The starting design was a 113-residue nanobody modelled against a mostly helical surface of the bacterial toxin ParE1/3/4. All structures and effects described here were computed predictions, and none was measured.

Target sequence: MIDKYKITIPSVVKQDIEEIILYYQKDRNDYARQVYDRLVFRIQTLETFPEKGRIVPELQKNNIIGIREVVESYWRIIYRIENDSVIILAVIDGRRNLDDILIRKLKRKFA

Starting nanobody: EVQLVESGGGVVQPGGSLRLSCVASRITDDSSFLAWYRQTPGNQRDWLATILDSGITLYADSVKGRFTVSRDNAKNTVYLQMNSLRPEDTALYYCRDGFSSYWGQGTLVTVSS

In the binder's CDR1, Asp30 paired with target Lys14, and Phe33 lay against target Lys14, Ile17 and Tyr36. CDR2 covered target Glu18, Leu22 and Tyr36. In CDR3, Gly98 hydrogen-bonded to target Gln44, and Phe99 rested on a hydrophobic patch of target Ile9, Val40 and Ile43. This design was the first lead, and all mutations were in the binder.

## Mutant 1

The p.Asp30Ser mutation replaced a residue that made a salt bridge and a backbone hydrogen bond with target Lys14. Introduced into the current lead, it left predicted binding about the same. Ser30 made no stable contact, suggesting that these interactions contributed little.

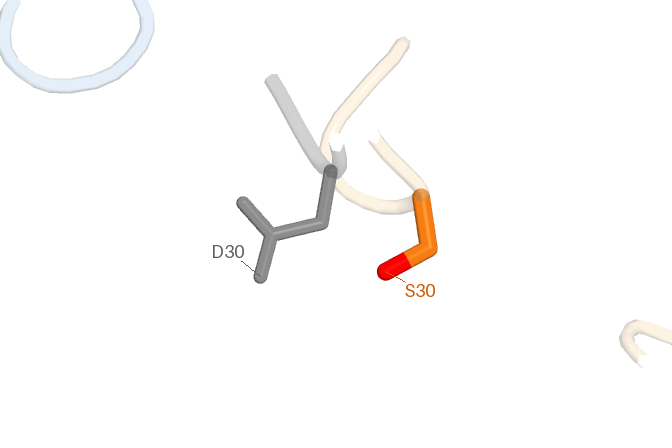
The p.Asp30Ser site is overlaid with the old side chain in gray and the new in orange; target residues, otherwise blue, are too distant to appear. Each close-up shows one of several predicted models, with close polar atoms joined by dashes; the description keeps to bonds found in a majority of the models.

## Mutant 2

In p.Asp30Trp + p.Ser54His + p.Leu58His, Asp30 had engaged target Lys14, Ser54 had hydrogen-bonded to target Glu18, and Leu58 had lacked a consistent partner. The mutant was expected to bind more weakly than the current lead. It could not be placed reliably, and no single mutation could be blamed.

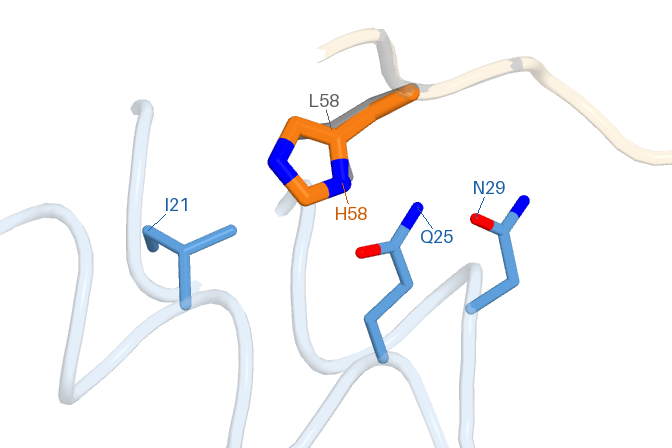
The p.Leu58His mutation is superimposed on the earlier pose beside target Ile21, Gln25 and Asn29.

## Mutant 3

The p.Phe33Leu + p.Thr50Asp + p.Phe99Leu mutant altered two neighbours of target Tyr36 and, at position 99, the ring on the hydrophobic patch. According to the prediction, it likely diminished binding. No dependable complex emerged, leaving the lost rings and added charge unresolved as causes.

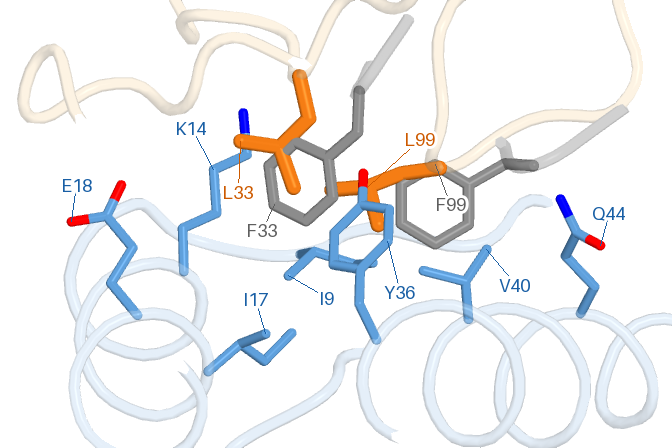
The p.Phe33Leu + p.Phe99Leu mutations appear with target Ile9, Lys14, Ile17, Glu18, Tyr36, Val40 and Gln44.

## Mutant 4

The p.Phe99Ser mutation removed the ring touching target Ile9, Val40 and Ile43. Predicted affinity declined. The binder's position became uncertain, plausibly because a small polar side chain could not cover this nonpolar surface.

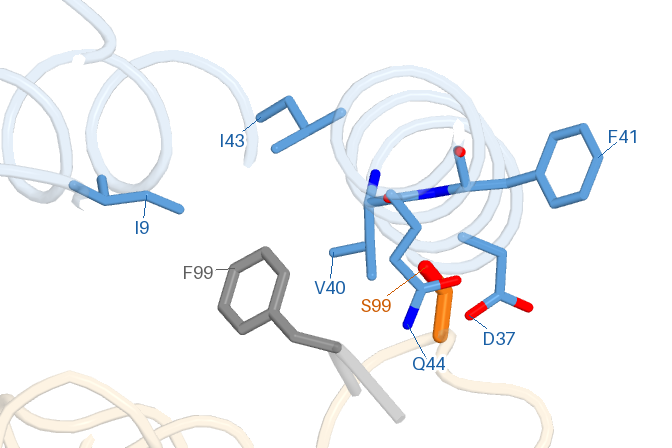
The p.Phe99Ser mutation is superimposed on the earlier pose near target Ile9, Val40, Phe41 and Ile43.

## Mutant 5

The p.Phe99Val mutation exchanged the same ring for a branched aliphatic group. It produced essentially unaltered binding in the model. Val99 still touched target Ile9 and Val40, though not Ile43. Set against serine, this suggested that hydrophobicity mattered more here than aromaticity.

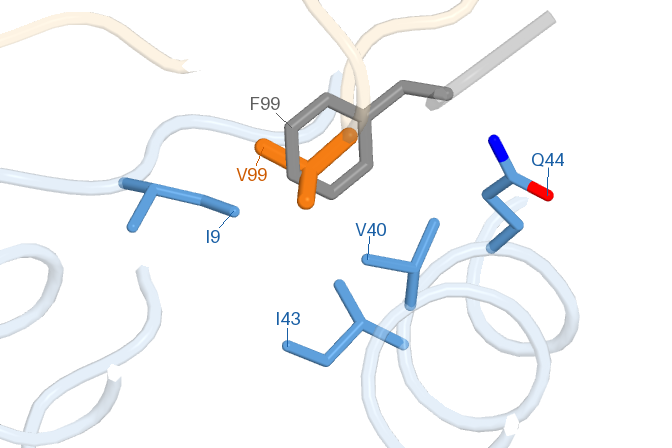
The p.Phe99Val site is shown with target Ile9, Val40, Ile43 and Gln44.

## Mutant 6

The p.Ser54Leu mutation replaced a residue with side-chain and backbone hydrogen bonds to target Glu18. Placed in the current lead, it impaired predicted binding. No clear binding mode remained, perhaps because a bulky nonpolar group was poorly accommodated beside the carboxylate.

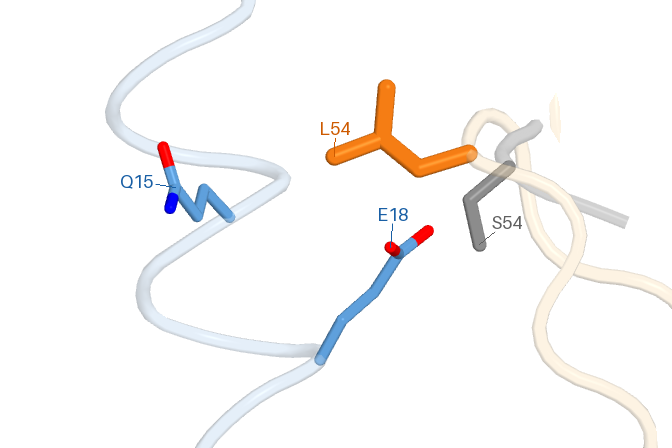
The p.Ser54Leu site is shown with target Gln15 and Glu18.

## Mutant 7

The p.Ser54Thr + p.Leu58Trp + p.Tyr59Asp mutant changed that partner of target Glu18 and two CDR2 residues without persistent contacts. Weaker binding than the current lead's was expected. Threonine retained a hydroxyl, but the complex was too uncertain to reveal its role or explain the decline.

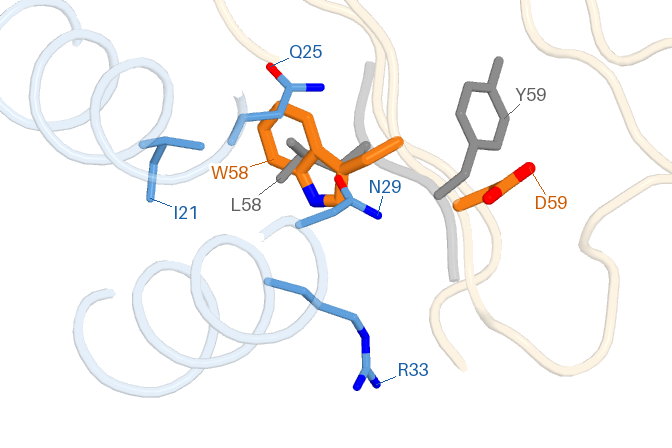
The p.Leu58Trp + p.Tyr59Asp mutations appear with target Ile21, Gln25, Asn29 and Arg33.

## Mutant 8

The p.Tyr59Gln mutation replaced a tyrosine with no regular target partner. The prediction indicated that it likely had no effect on binding. Gln59 gained a backbone hydrogen bond to target Arg33, and binder Ser32 bonded to target Lys14, but these additions brought no evident benefit.

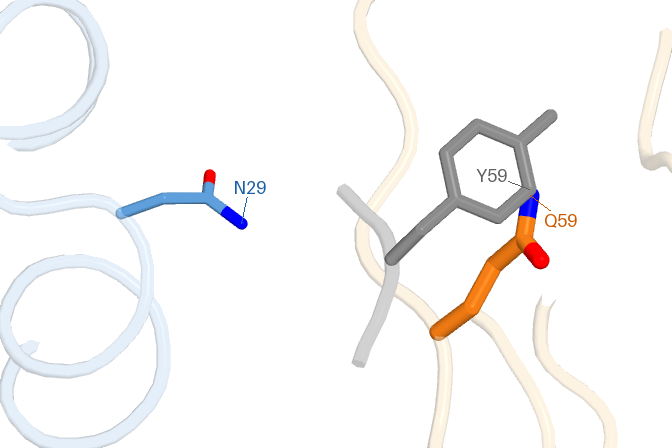
The p.Tyr59Gln site is shown with target Asn29.

## Mutant 9

In p.Phe33Gly + p.Leu58Pro + p.Arg96Leu, Phe33 had touched target Lys14, Ile17 and Tyr36, Leu58 had made no lasting contact, and Arg96 had grazed target Gln44. Computed affinity fell. The binder had no reliable placement; glycine and proline might have disturbed its backbone, but neither was tested alone.

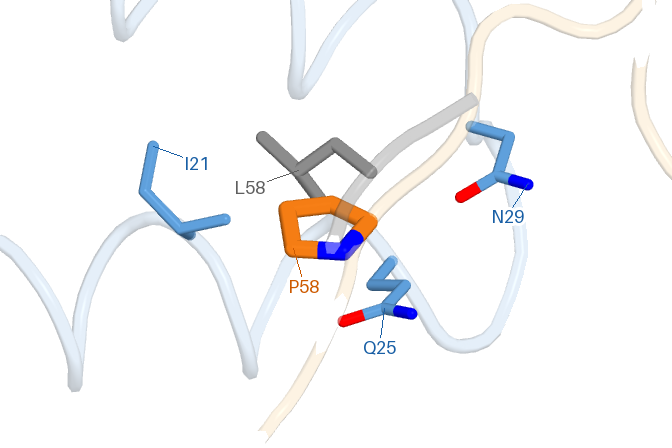
The p.Leu58Pro site is shown with target Ile21, Gln25 and Asn29.

## Mutant 10

The p.Leu52Asp + p.Leu58Val + p.Phe99Tyr mutant altered Leu52, which lay against target Glu18 and Tyr36, the unengaged Leu58, and Phe99 on the hydrophobic patch. The result was weaker predicted binding. Repulsion between Asp52 and target Glu18 was one possible cause, although the new contacts could not be established.

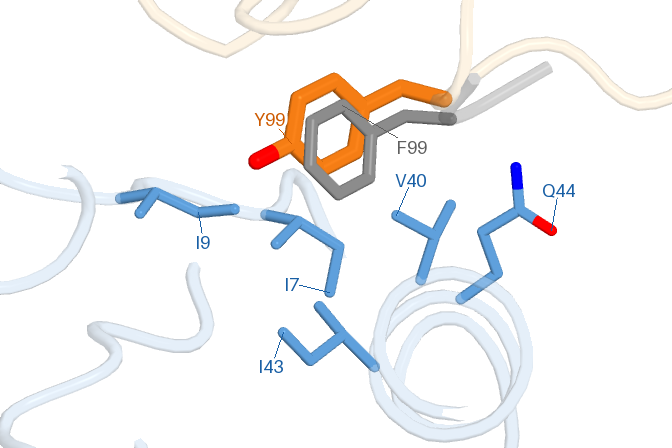
The p.Phe99Tyr mutation is superimposed on the earlier pose near target Ile7, Ile9, Val40, Ile43 and Gln44.

## Mutant 11

The p.Asp30Trp + p.Leu52Ala + p.Ile56Val mutant replaced the partner of target Lys14 and shortened side chains covering target Glu18, Tyr36 and Leu22. In the current lead, these changes impaired modelled binding. Reduced CDR2 packing may have contributed, but the geometry was unresolved. The starting design remained the lead.

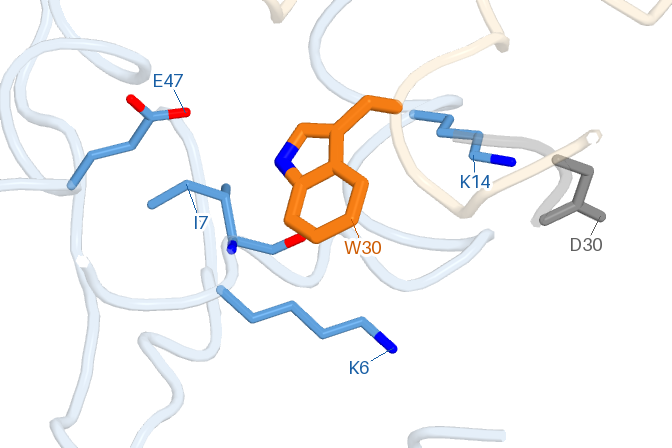
The p.Asp30Trp mutation is superimposed on the earlier pose near target Lys6, Ile7, Lys14 and Glu47.

## Mutant 12

The p.Gly98Pro mutation replaced the CDR3 glycine whose backbone bonded to target Gln44. The mutant was expected to bind far more tightly and became the current lead. Pro98 kept that bond, and binder Lys64 gained a salt bridge to target Asp30. Proline restricts backbone rotation, so it may have held neighbouring Phe99 in position over the hydrophobic patch.

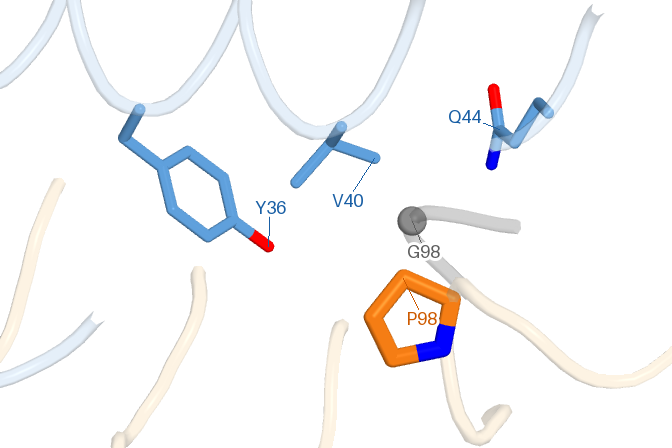
The p.Gly98Pro site is shown with target Tyr36, Val40 and Gln44.

## Mutant 13

In p.Asp53Ile + p.Ile56Thr, Asp53 had made a backbone hydrogen bond to target Glu18 despite their like charges, and Ile56 had touched target Leu22. By the prediction, the pair likely enhanced binding, and both were carried forward.

Ile53 kept the backbone bond and leaned on target Lys14, while Thr56 still touched target Leu22. Binder Ser32 gained a hydrogen bond to target Lys14, although binder Thr57 and Lys64 lost their links to target Gln25 and Asp30, respectively. Relief of charge repulsion was a plausible explanation, but neither mutation was isolated.

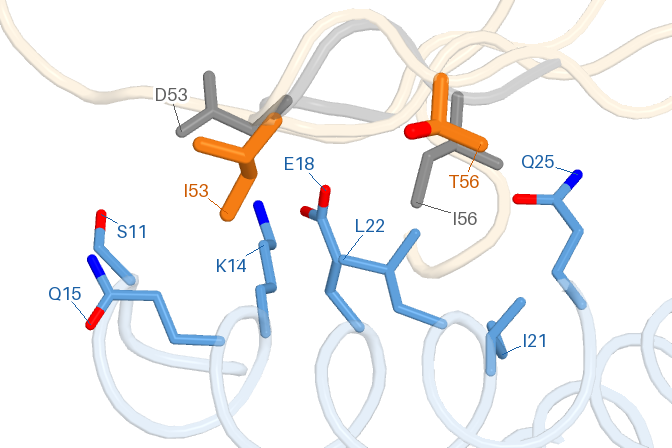
The p.Asp53Ile + p.Ile56Thr mutations appear with target Ser11, Lys14, Gln15, Glu18, Ile21, Leu22 and Gln25.

## Mutant 14

In p.Ser31Asp + p.Phe33Asp + p.Thr56Ile, Ser31 had made a backbone hydrogen bond to target Ser11, Phe33 had contacted target Lys14, Ile17, Glu18 and Tyr36, and Thr56 had touched target Leu22. Predicted affinity declined sharply, and the current lead was retained.

Asp31 only brushed target Lys14, Asp33 touched and hydrogen-bonded to target Tyr36, and Ile56 met target Glu18 and Leu22. Binder Thr57 regained its bond to target Gln25, but binder Ser32 lost its bond to target Lys14, and target Tyr36 lost packing from binder Trp47 and a hydrogen bond from binder Thr50. Two added carboxylates in CDR1 may have been too costly to desolvate together.

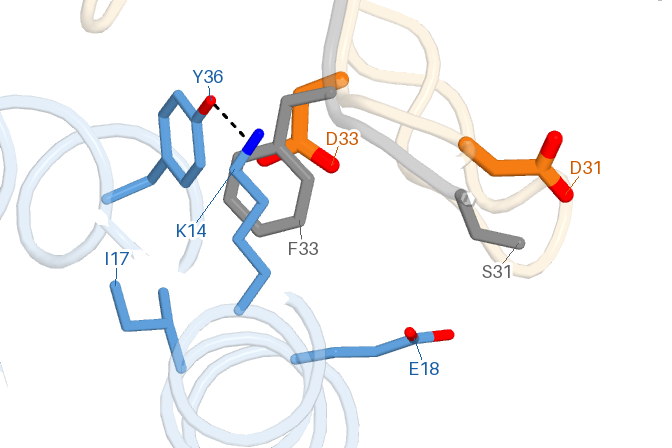
The p.Ser31Asp + p.Phe33Asp mutations appear with target Lys14, Ile17, Glu18 and Tyr36.

## Mutant 15

The p.Ile53Met + p.Asp97Glu mutant changed two partners of target Lys14, which Ile53 had packed against and Asp97 had held in a salt bridge. It produced weaker computed binding and was not kept. Met53 preserved the isoleucine's contacts, whereas Glu97 had no stable partner, pointing to the lost salt bridge as a possible cause.

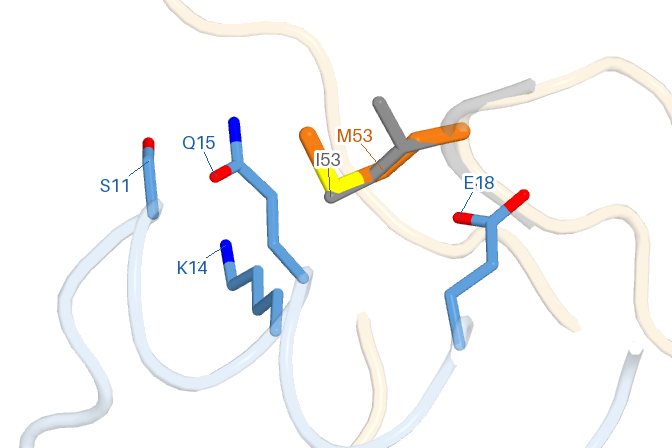
The p.Ile53Met site is shown with target Ser11, Lys14, Gln15 and Glu18.

## Mutant 16

In p.Ser32Leu + p.Phe33Asp + p.Ser54Gly, the serines had hydrogen-bonded to target Lys14 and Glu18, respectively, and Phe33 had touched both, along with target Ile17 and Tyr36. Introduced into the current lead, the set boosted predicted binding and was retained.

Leu32 only skimmed target Lys14, and Asp33 hydrogen-bonded to target Tyr36, which again lost the binder's Trp47 packing and Thr50 bond. Binder Gly54 and Gly55 made backbone bonds to target Glu18, while Ile53 lost its own but gained packing against target Ser11 and Gln15. Glycine may have let CDR2 settle around target Glu18 as leucine could not. Because p.Phe33Asp also occurred in mutant 14, the opposite outcomes apparently depended on the accompanying mutations.

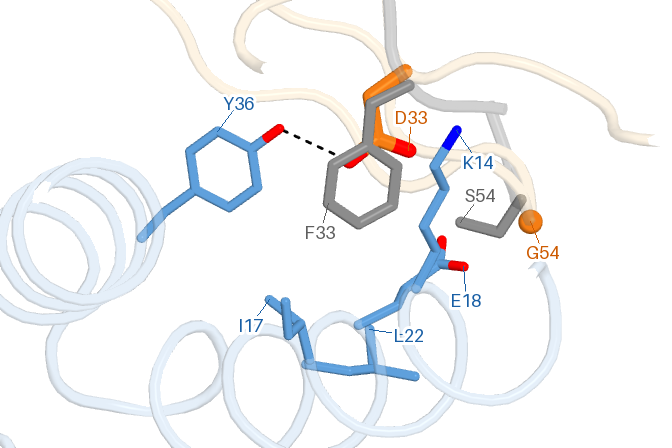
The p.Phe33Asp + p.Ser54Gly mutations appear with target Lys14, Ile17, Glu18, Leu22 and Tyr36.

## Resulting design and target preferences

The best design was mutant 16, carrying p.Ser32Leu + p.Phe33Asp + p.Asp53Ile + p.Ser54Gly + p.Ile56Thr + p.Gly98Pro. Its interface was modelled with confidence, and its predicted binding far exceeded that of the starting design.

Final nanobody: EVQLVESGGGVVQPGGSLRLSCVASRITDDSLDLAWYRQTPGNQRDWLATILIGGTTLYADSVKGRFTVSRDNAKNTVYLQMNSLRPEDTALYYCRDPFSSYWGQGTLVTVSS

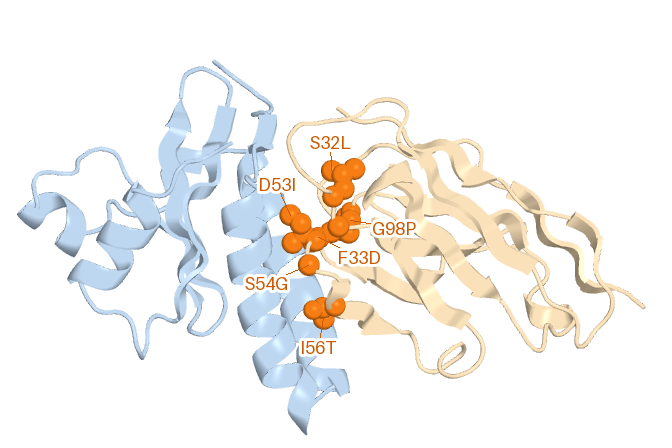
The final complex is shown with the target in pale blue, the binder in pale orange and the mutated side chains as orange spheres.

In CDR3, the predictions favored proline at binder position 98, beside target Tyr36 and Gln44, the only gain traced to a single mutation. They also favored a hydrophobic residue at 99 over target Ile9 and Val40, with phenylalanine and valine performing similarly.

In CDR2, the favored arrangement surrounded target Glu18 with hydrogen bonds from binder Gly54, Gly55 and Thr56. Nonpolar residues flanked it, with binder Leu52 and Leu58 against target Ile21 and Tyr36, and Ile53 against target Lys14. Binder position 33 could meet target Tyr36 with a ring or, in a suitable context, an aspartate.

The predictions argued against serine at binder position 99 and leucine at 54. Less certainly, because the evidence came from combined mutations, they disfavored acidic residues at 52 or 53 near target Glu18, paired aspartates at 31 and 33, and lengthening binder Asp97.